The target was a CHAD domain-containing protein from Pseudomonas.

Target sequence: MPAMLDDLIAQVLTLEIKLLSCRARLEAGTDGEALHDLRINTRRLRSLLRPLRDLPAAQVLNEAAREVGALSTPLRDLEVLIVELESHGLAHLAEPRRQRLREGYLALLAAPALAQLFRVLDAWPQLLRISHREGLLVKPRKTIRKRLAKDWQRLEQALADPSHDRHRLRLLIKRVRYGGDAYPQLVETSAKAQRLLKGAQAALGKWHDRLQWLLIAEQEPDLAPRVKAWRVAMHGAEVRSDRVLDKLQASLG

Starting minibinder sequence: GIKEKFREAGSTSRPVIVRLVMDHLAEHPGPSIEVLEKKREVARLALAGNTDPDEYARLFKEIDDLV

Predicted structure:
């Protein structure tokens, strides 16, 4: 068994243990970081699998992880909104949303998608070993390195486009960052570029959060007192993100 | 070790025991597949509701012997 294959299996098993811990923490209800951590570890798993996406074993695990991630997204949005409301003295608006959140946690824990993710994780070392025996892993380090470099090229091209699509840039920055985090030995990204990517992701994240809150407010009228402030903050975040994106583009040129 | 964490907690309730076991498993992820597969077995035992501290001490000793 090639050393790279063993390293990949070990990383997936490590993520499985962390995800089981997140499930236990959600079930216990004793800390407010469990869902966030579940989302981080699900994302790490998907980032590990993405450069191997032609492999059926990677496809089945990625699909299971994507489904859990999708179920978790509205709950995470609700967590972030609750913190925002409480920080502005709107605890009376946060409390009904905390009840919705508690119900959402129970639904996630009972969801067939979560059970399916752990079933696929349990089987995954064998699925990968079978894939290797069947010759499906052709030059996997070279394939991963090439795909990580291609994601970088797509980001560079999108940064050079003067129309700066923030939604696409947010996606591409995340792909480049998370791919590099998953395979640090296969990327040649400078420390300066890594810091600028982190800053760009943070700025675009603040923009994206305000956009999401404004969309929620269209459907939830009790949020109206925050709408004006959220529009102002979103515009400020747009300006800041454009500035960081310009710095990132300049560092590449 | 795990025995000290059980002593410091002073509780035998399932949520506390499960949380302590899971945190302990995650603190030092083993580099070898054999260690990680054994850790996964222990995690499943905890999620199934086992609260026996002597069984966990025995199982963690087995993990330590593999390292």
């Amino acid at each position: 068994m090639p050393a790279m294959l063993d390293d990949l299996i070990a990383q997936v098993l490590t993520l499985e243990i962390k995800l089981l811990s997140c499930r236990a923490r959600l079930e216990a209800g004793t800390d407010g970081e469990a869902l966030h951590d579940l989302r981080i570890n699900t994302r790490r798993l998907r980032s590990l699998l993405r450069p191997l996406r032609d492999l059926p074993a990677a496809q089945v695990l990625n699909e299971a992880a994507r489904e859990v991630g999708a179920l978790s997204t509205p709950l995470r949005d609700l967590e972030v909104l609750i913190v925002e409301l409480e920080s502005h003295g709107l605890a009376h608006l946060a409390e009904p949303r905390r009840q919705r959140l508690r119900e959402g946690y129970l639904a996630l824990l009972a969801a067939p998608a979560l059970a399916q993710l752990f079933r696929v994780l349990d089987a995954w070392p064998q699925l990968l070993r079978i894939s290797h025996r069947e010759g499906l892993l052709v030059k996997p380090r070279k394939t991963i390195r090439k795909r990580l470099a291609k994601d970088w090229q797509r980001l560079e091209q999108a940064l050079a486009d003067p129309s700066h699509d923030r939604h696409r840039l947010r996606l591409l920055i995340k792909r480049v960052r998370y791919g590099g985090d998953a395979y640090p030995q296969l990327v040649e990204t400078s420390a300066k570029a890594q810091r600028l990517l982190k800053g760009a992701q943070a700025a675009l994240g603040k923009w994206h959060d305000r956009l999401q809150w404004l969309l929620i407010a269209e459907q939830e009228p009790d949020l109206a007192p925050r709408v004006k402030a959220w529009r102002v903050a979103m515009h400020g975040a747009e300006v800041r993100s454009d500035r960081v994106l310009d710095k990132l583009q300049a560092s590449l040129g | 070790g795990i025995k000290e964490k059980f002593r410091e907690a002073g509780s035998t309730s399932r949520p506390v025991i499960v949380r302590l076991v899971m945190d302990h498993l995650a603190e030092h992820p083993g580099p070898s597949i054999e260690v990680l597969e054994k850790k996964r077995e222990v995690a499943r035992l905890a999620l199934a509701g086992n609260t026996d501290p002597d069984e966990y001490a025995r199982l963690f000793k087995e993990i330590d012997d593999l390292v």

All the structures and effects on binding described here were predicted by computer, and none was measured in a laboratory.

The first step made two changes in the binder's third helix, L36→H/L47→F, and the modelled interaction got weaker than that of the starting design. L36 had rested against the target's A10 and L13, and L47 against its L20 and A24. The variant could not be placed reliably on the target. A polar histidine or a larger aromatic ring may have suited those nonpolar patches poorly, but either could have been responsible, and both were dropped.

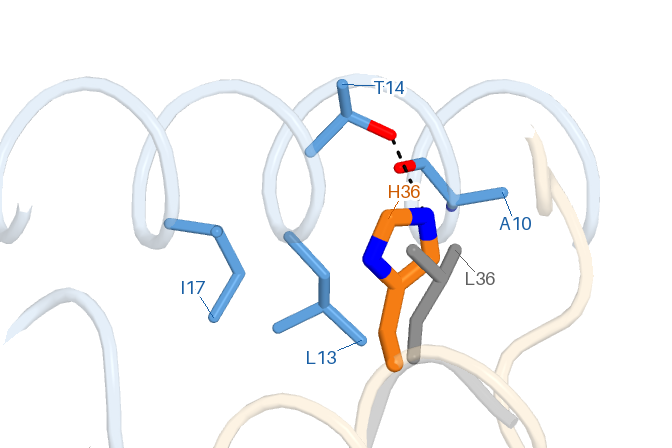
The binder's L36→H change beside target A10, L13, T14 and I17, with the old side chain in gray, the new one in orange and target residues in blue. These views use one predicted model apiece and draw its polar contacts as dashes; the text counts only contacts that most of the models share.

Step two, R19→D/L47→D, was expected to reduce affinity relative to the start. R19, in the binder's second helix, had formed a salt bridge with target D31 and a hydrogen bond with target T30. No dependable arrangement of the complex emerged, so we can only infer the cause: one aspartate could have been repelled by D31, while the other put a charge where leucine had covered nonpolar surface. The starting design remained the current lead.

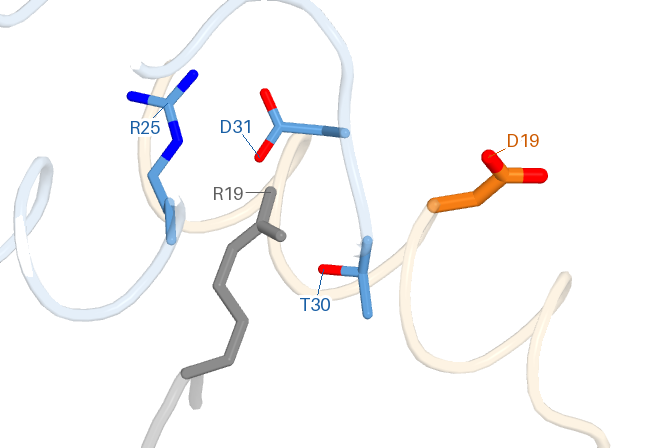
The binder's R19→D change near target R25, T30 and D31, with the variant superimposed on the earlier design's pose.

Step three tried R19→K alone, and the modelled interface improved. Arginine had made polar contacts, but it had also pressed against the target's R25, another positive charge. Lysine gave up all of these interactions and simply leaned on target T30, so relief from repulsion may have outweighed the lost salt bridge. Elsewhere, binder V18 met target A24, while binder K39 eased away from target I17. K19 was carried forward in the current lead.

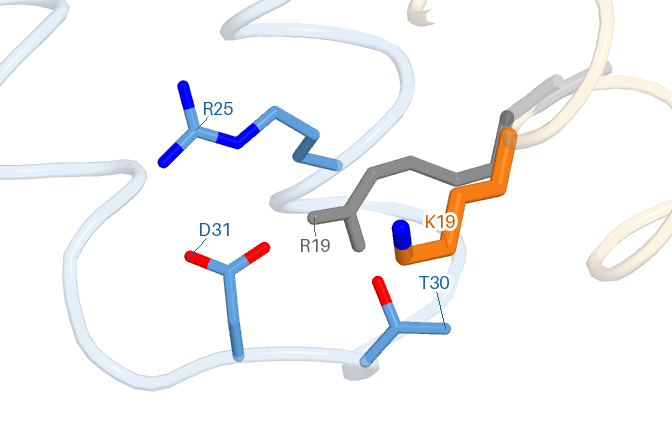
The binder's R19→K change with target R25, T30 and D31.

On that background, step four introduced R14→Q/K39→M, and the modelled interaction got much stronger. In the binder's second helix, R14 had formed a salt bridge with target E27; glutamine instead lay against target A24 and hydrogen-bonded to its backbone. Position 39, in the third helix, only grazed target I17 as either lysine or methionine. The binder's V18, M22 and L25 gained contacts with the target's S21, K18 and I17, respectively, while binder E37 lost its packing against target L13. Perhaps the second helix had settled more snugly, although neither change can be credited alone. Both joined the current lead.

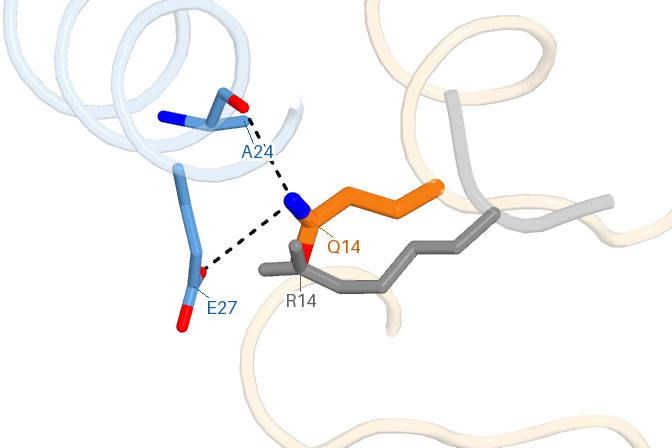
The binder's R14→Q change near target A24 and E27, with the old binder superimposed on the new pose.

Next came R44→K in the binder's third helix, which left predicted affinity about level with the current lead. Lysine preserved the salt bridges to target E16 and D122 and the contact with target L20, losing only a hydrogen bond to the backbone of target F118. This suggested that a long, positive side chain mattered more than that bond. The current lead kept R44.

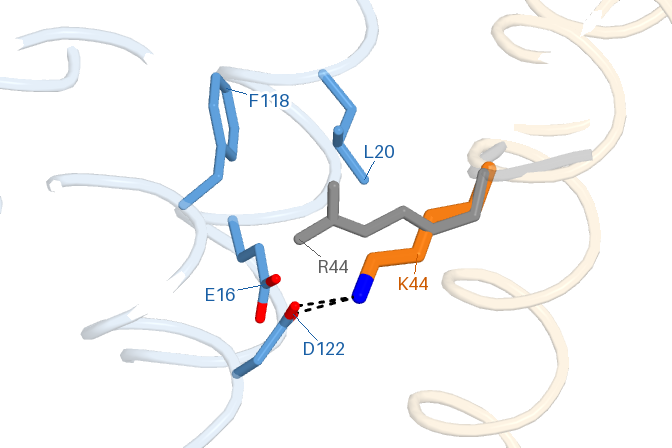
The binder's R44→K change among target E16, L20, F118 and D122.

With E37→L, in the same helix, the modelled interface was neither better nor worse. Glutamate had only brushed target L13, whereas leucine made a proper contact with it. Extra nonpolar packing at this spot apparently added little, and the change was not retained.

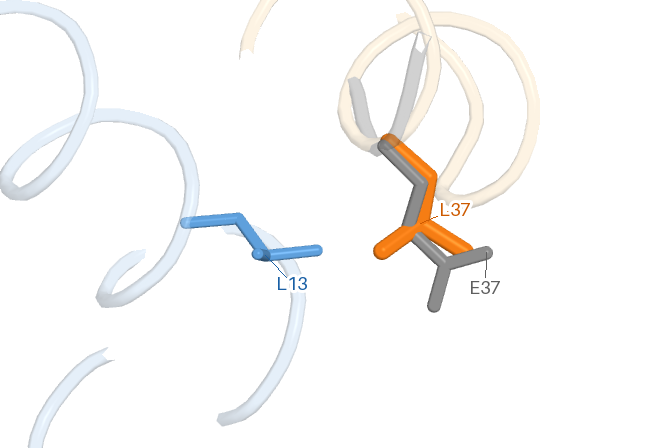
The binder's E37→L change next to target L13.

Step seven, I33→Y, was expected to hurt binding. In the binder's third helix, isoleucine had nestled against the target's D6, I9 and A10. Tyrosine still touched I9 but reached toward target L13 and P125 in place of the other two. Binder L25 picked up target K18, and binder Q14 lost its hydrogen bond to target A24. One reading is that the ring was too large for the original site and nudged the whole binder. I33 stayed.

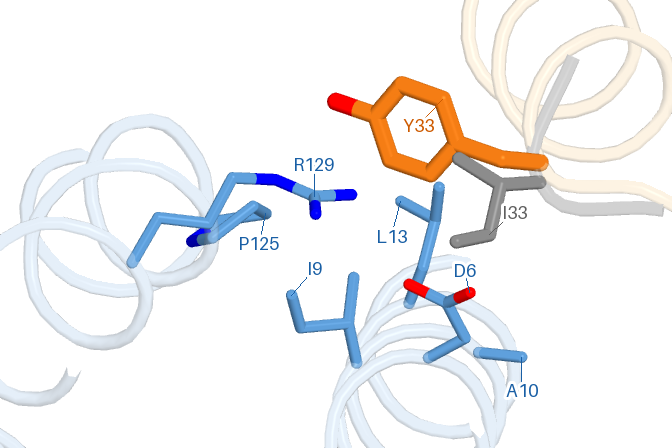
The binder's I33→Y change with target D6, I9, A10, L13, P125 and R129.

Step eight returned to the second helix with Q14→S, and the modelled interaction held steady. The shorter serine scarcely reached target A24 and made no hydrogen bond to its backbone, while binder P15 and L25 gained contacts with target A28 and T14, respectively. Either these compensated, or the glutamine's bond had contributed little. The current lead retained Q14.

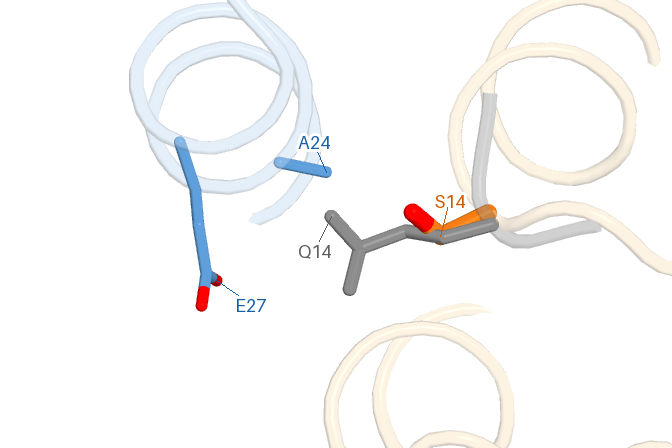
The binder's Q14→S change beside target A24 and E27.

In step nine, M39→R/R44→Y, the modelled interface deteriorated sharply. Binder position 39 remained at the fringe of target I17. At position 44, tyrosine still touched target L20 and hydrogen-bonded to target D122, but the salt bridges to the target's E16 and D122 were gone. The binder's Q14 also let go of target A24, and its V18 of target S21; contacts gained by its K19, M22 and R40 did not make up the difference. Since lysine had been tolerated at 44, losing the positive charge was a plausible cause, though arginine at 39 may have contributed. Neither change was kept.

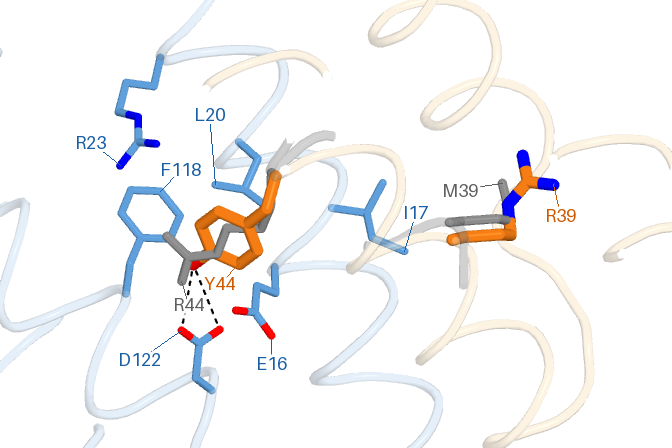
The binder's M39→R/R44→Y changes with target E16, I17, L20, R23, F118 and D122.

Step ten paired I33→R/R40→M, a combination expected to reduce affinity greatly. Arginine at 33 held on to only I9 of its former target partners and brought a positive charge close to target R129. Farther along the third helix, R40 had lain across the target's L13, E16 and I17 while forming salt bridges with E16 and D122. Methionine kept part of that packing but could not pair with the acids, and binder A43 lost touch with target L20. Both changes looked electrostatically unfavorable, though their shares could not be separated, and the pair was discarded.

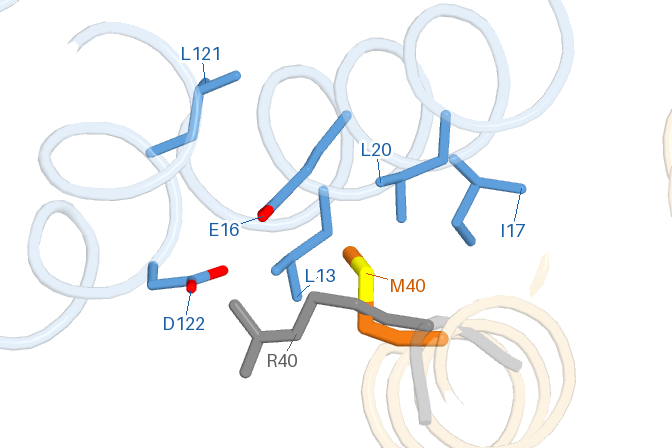
The binder's R40→M change among target L13, E16, I17, L20, L121 and D122.

The charge reversal E55→K, in step eleven, made no appreciable difference to predicted binding. This position lay in the binder's fourth helix, and neither side chain had a persistent contact with the target, which probably explained the indifference. The current lead was unchanged.

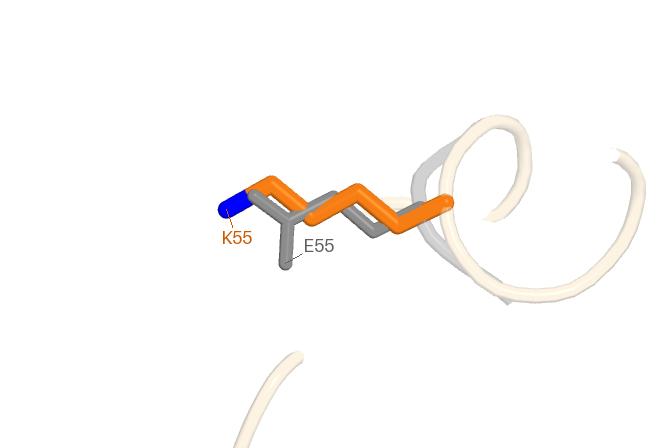
The binder's E55→K change, with no target residue near enough to be drawn.

Step twelve brought L36→W/L47→Y, and the modelled interaction became far weaker. In the current lead, L36 had fitted against target A10, L13 and I17, and L47 against target L20 and A24. With both aromatics present, the binder's placement was too uncertain to read new contacts. Together with the first step, this suggested that at least one of these sites preferred leucine's compact shape to a ring. Both leucines stayed.

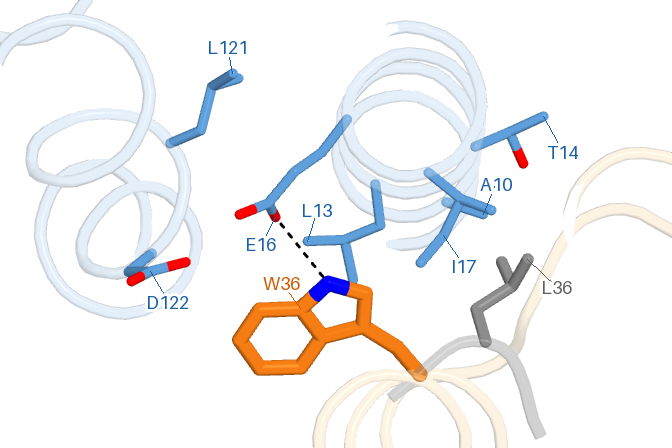
The binder's L36→W change with target A10, L13, T14, E16, I17, L121 and D122.

After I33→V, in step thirteen, expected affinity was essentially the same. Valine touched the target's D6, I9 and A10 just as isoleucine had. The site thus seemed to accept a slightly smaller branched side chain more readily than the bulky tyrosine. With nothing gained, the current lead kept isoleucine.

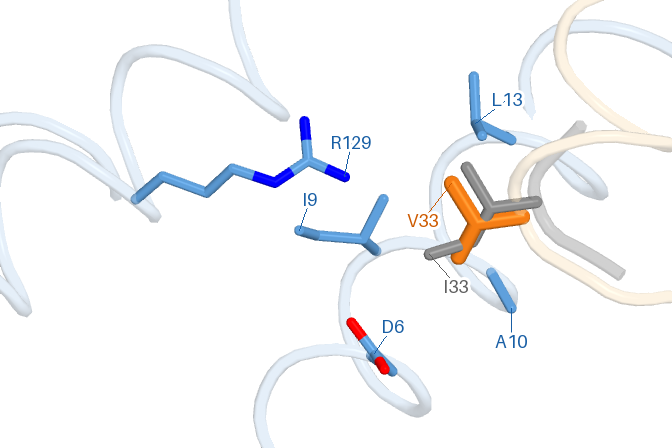
The binder's I33→V change near target D6, I9, A10, L13 and R129.

Step fourteen, I33→N/R40→W, was expected to hurt binding badly. It put a polar amide where isoleucine had met target D6, I9 and A10, and a large neutral ring where arginine had paired with target E16 and D122. The prediction offered no trustworthy position for this variant. Lost packing and lost charge pairing were both reasonable suspects, and neither change went forward.

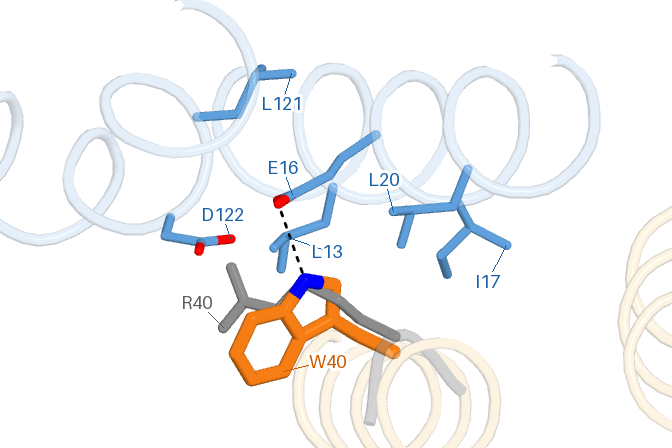
The binder's R40→W change with target L13, E16, I17, L20, L121 and D122.

In step fifteen, P15→S left the modelled interaction about as strong as before. Proline, in the binder's second helix, had merely skimmed target A28, and serine found no lasting partner. Binder Q14 lost its hydrogen bond to the backbone of target A24, another sign that this bond was dispensable. Proline was retained.

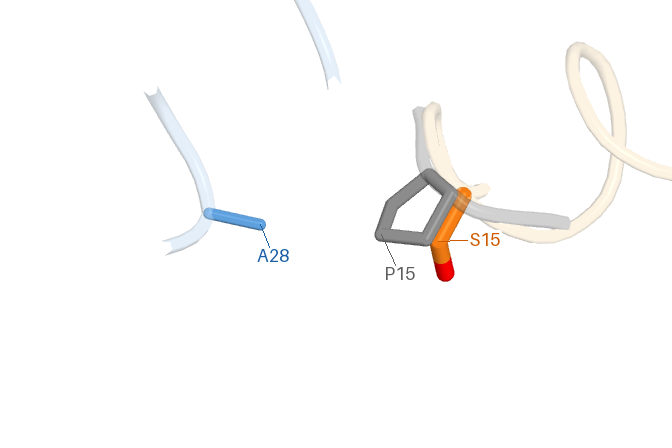
The binder's P15→S change beside target A28.

Step sixteen combined M22→N/L36→F, and the modelled interface deteriorated markedly. In the second helix, methionine had lain against target K18 and S21; asparagine traded that packing for a hydrogen bond to S21. Phenylalanine at 36 kept the leucine's target partners and added T14, yet binder I33 lost target A10, and binder Q14 lost its bond to target A24. Reduced packing at 22, crowding at 36 or both could have been to blame. The pair was set aside.

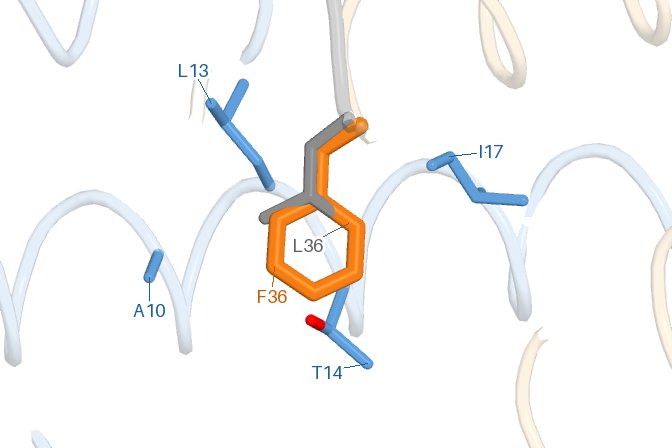
The binder's L36→F change among target A10, L13, T14 and I17.

The best design overall was therefore the one from step four, carrying R14→Q/R19→K/K39→M. Its interface was modelled with confidence, and its predicted binding was far better than that of the start.

Final sequence: GIKEKFREAGSTSQPVIVKLVMDHLAEHPGPSIEVLEKMREVARLALAGNTDPDEYARLFKEIDDLV

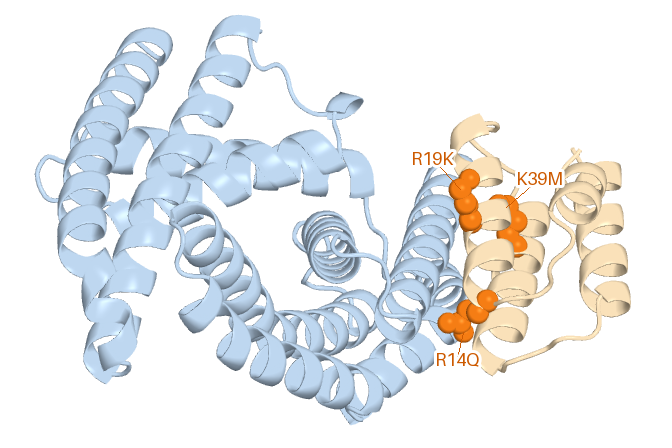
The whole final complex, with the target in pale blue, the binder in pale orange and the side chains that differ from the start as orange spheres.

So what did this target want from a binder? The predictions favored two helices laid along the target's helical surface from D6 to A24. On the binder's third helix, that meant compact nonpolar side chains: isoleucine or valine at 33, leucines at 36 and 47, and alanine at 43. Among them, the predictions favored long positive side chains facing target E16 and D122, with arginine at 40 and either arginine or lysine at 44. On the binder's second helix, V18, M22 and L25 supplied the packing, lysine was preferred to arginine at 19, and neutral glutamine or serine served about equally at 14. Methionine at 39 belonged to the best design, although its own contribution was never isolated.

The predictions argued against tyrosine at binder position 33. They also disfavored designs with a polar or charged residue there, rings at 36 and 47, aspartates at 19 and 47, asparagine at 22, or no positive charge at 40 or 44, although all of that evidence came from paired changes. The changes tried at binder positions 15, 37 and 55 made little difference, and an added contact alone was no guarantee of better predicted binding.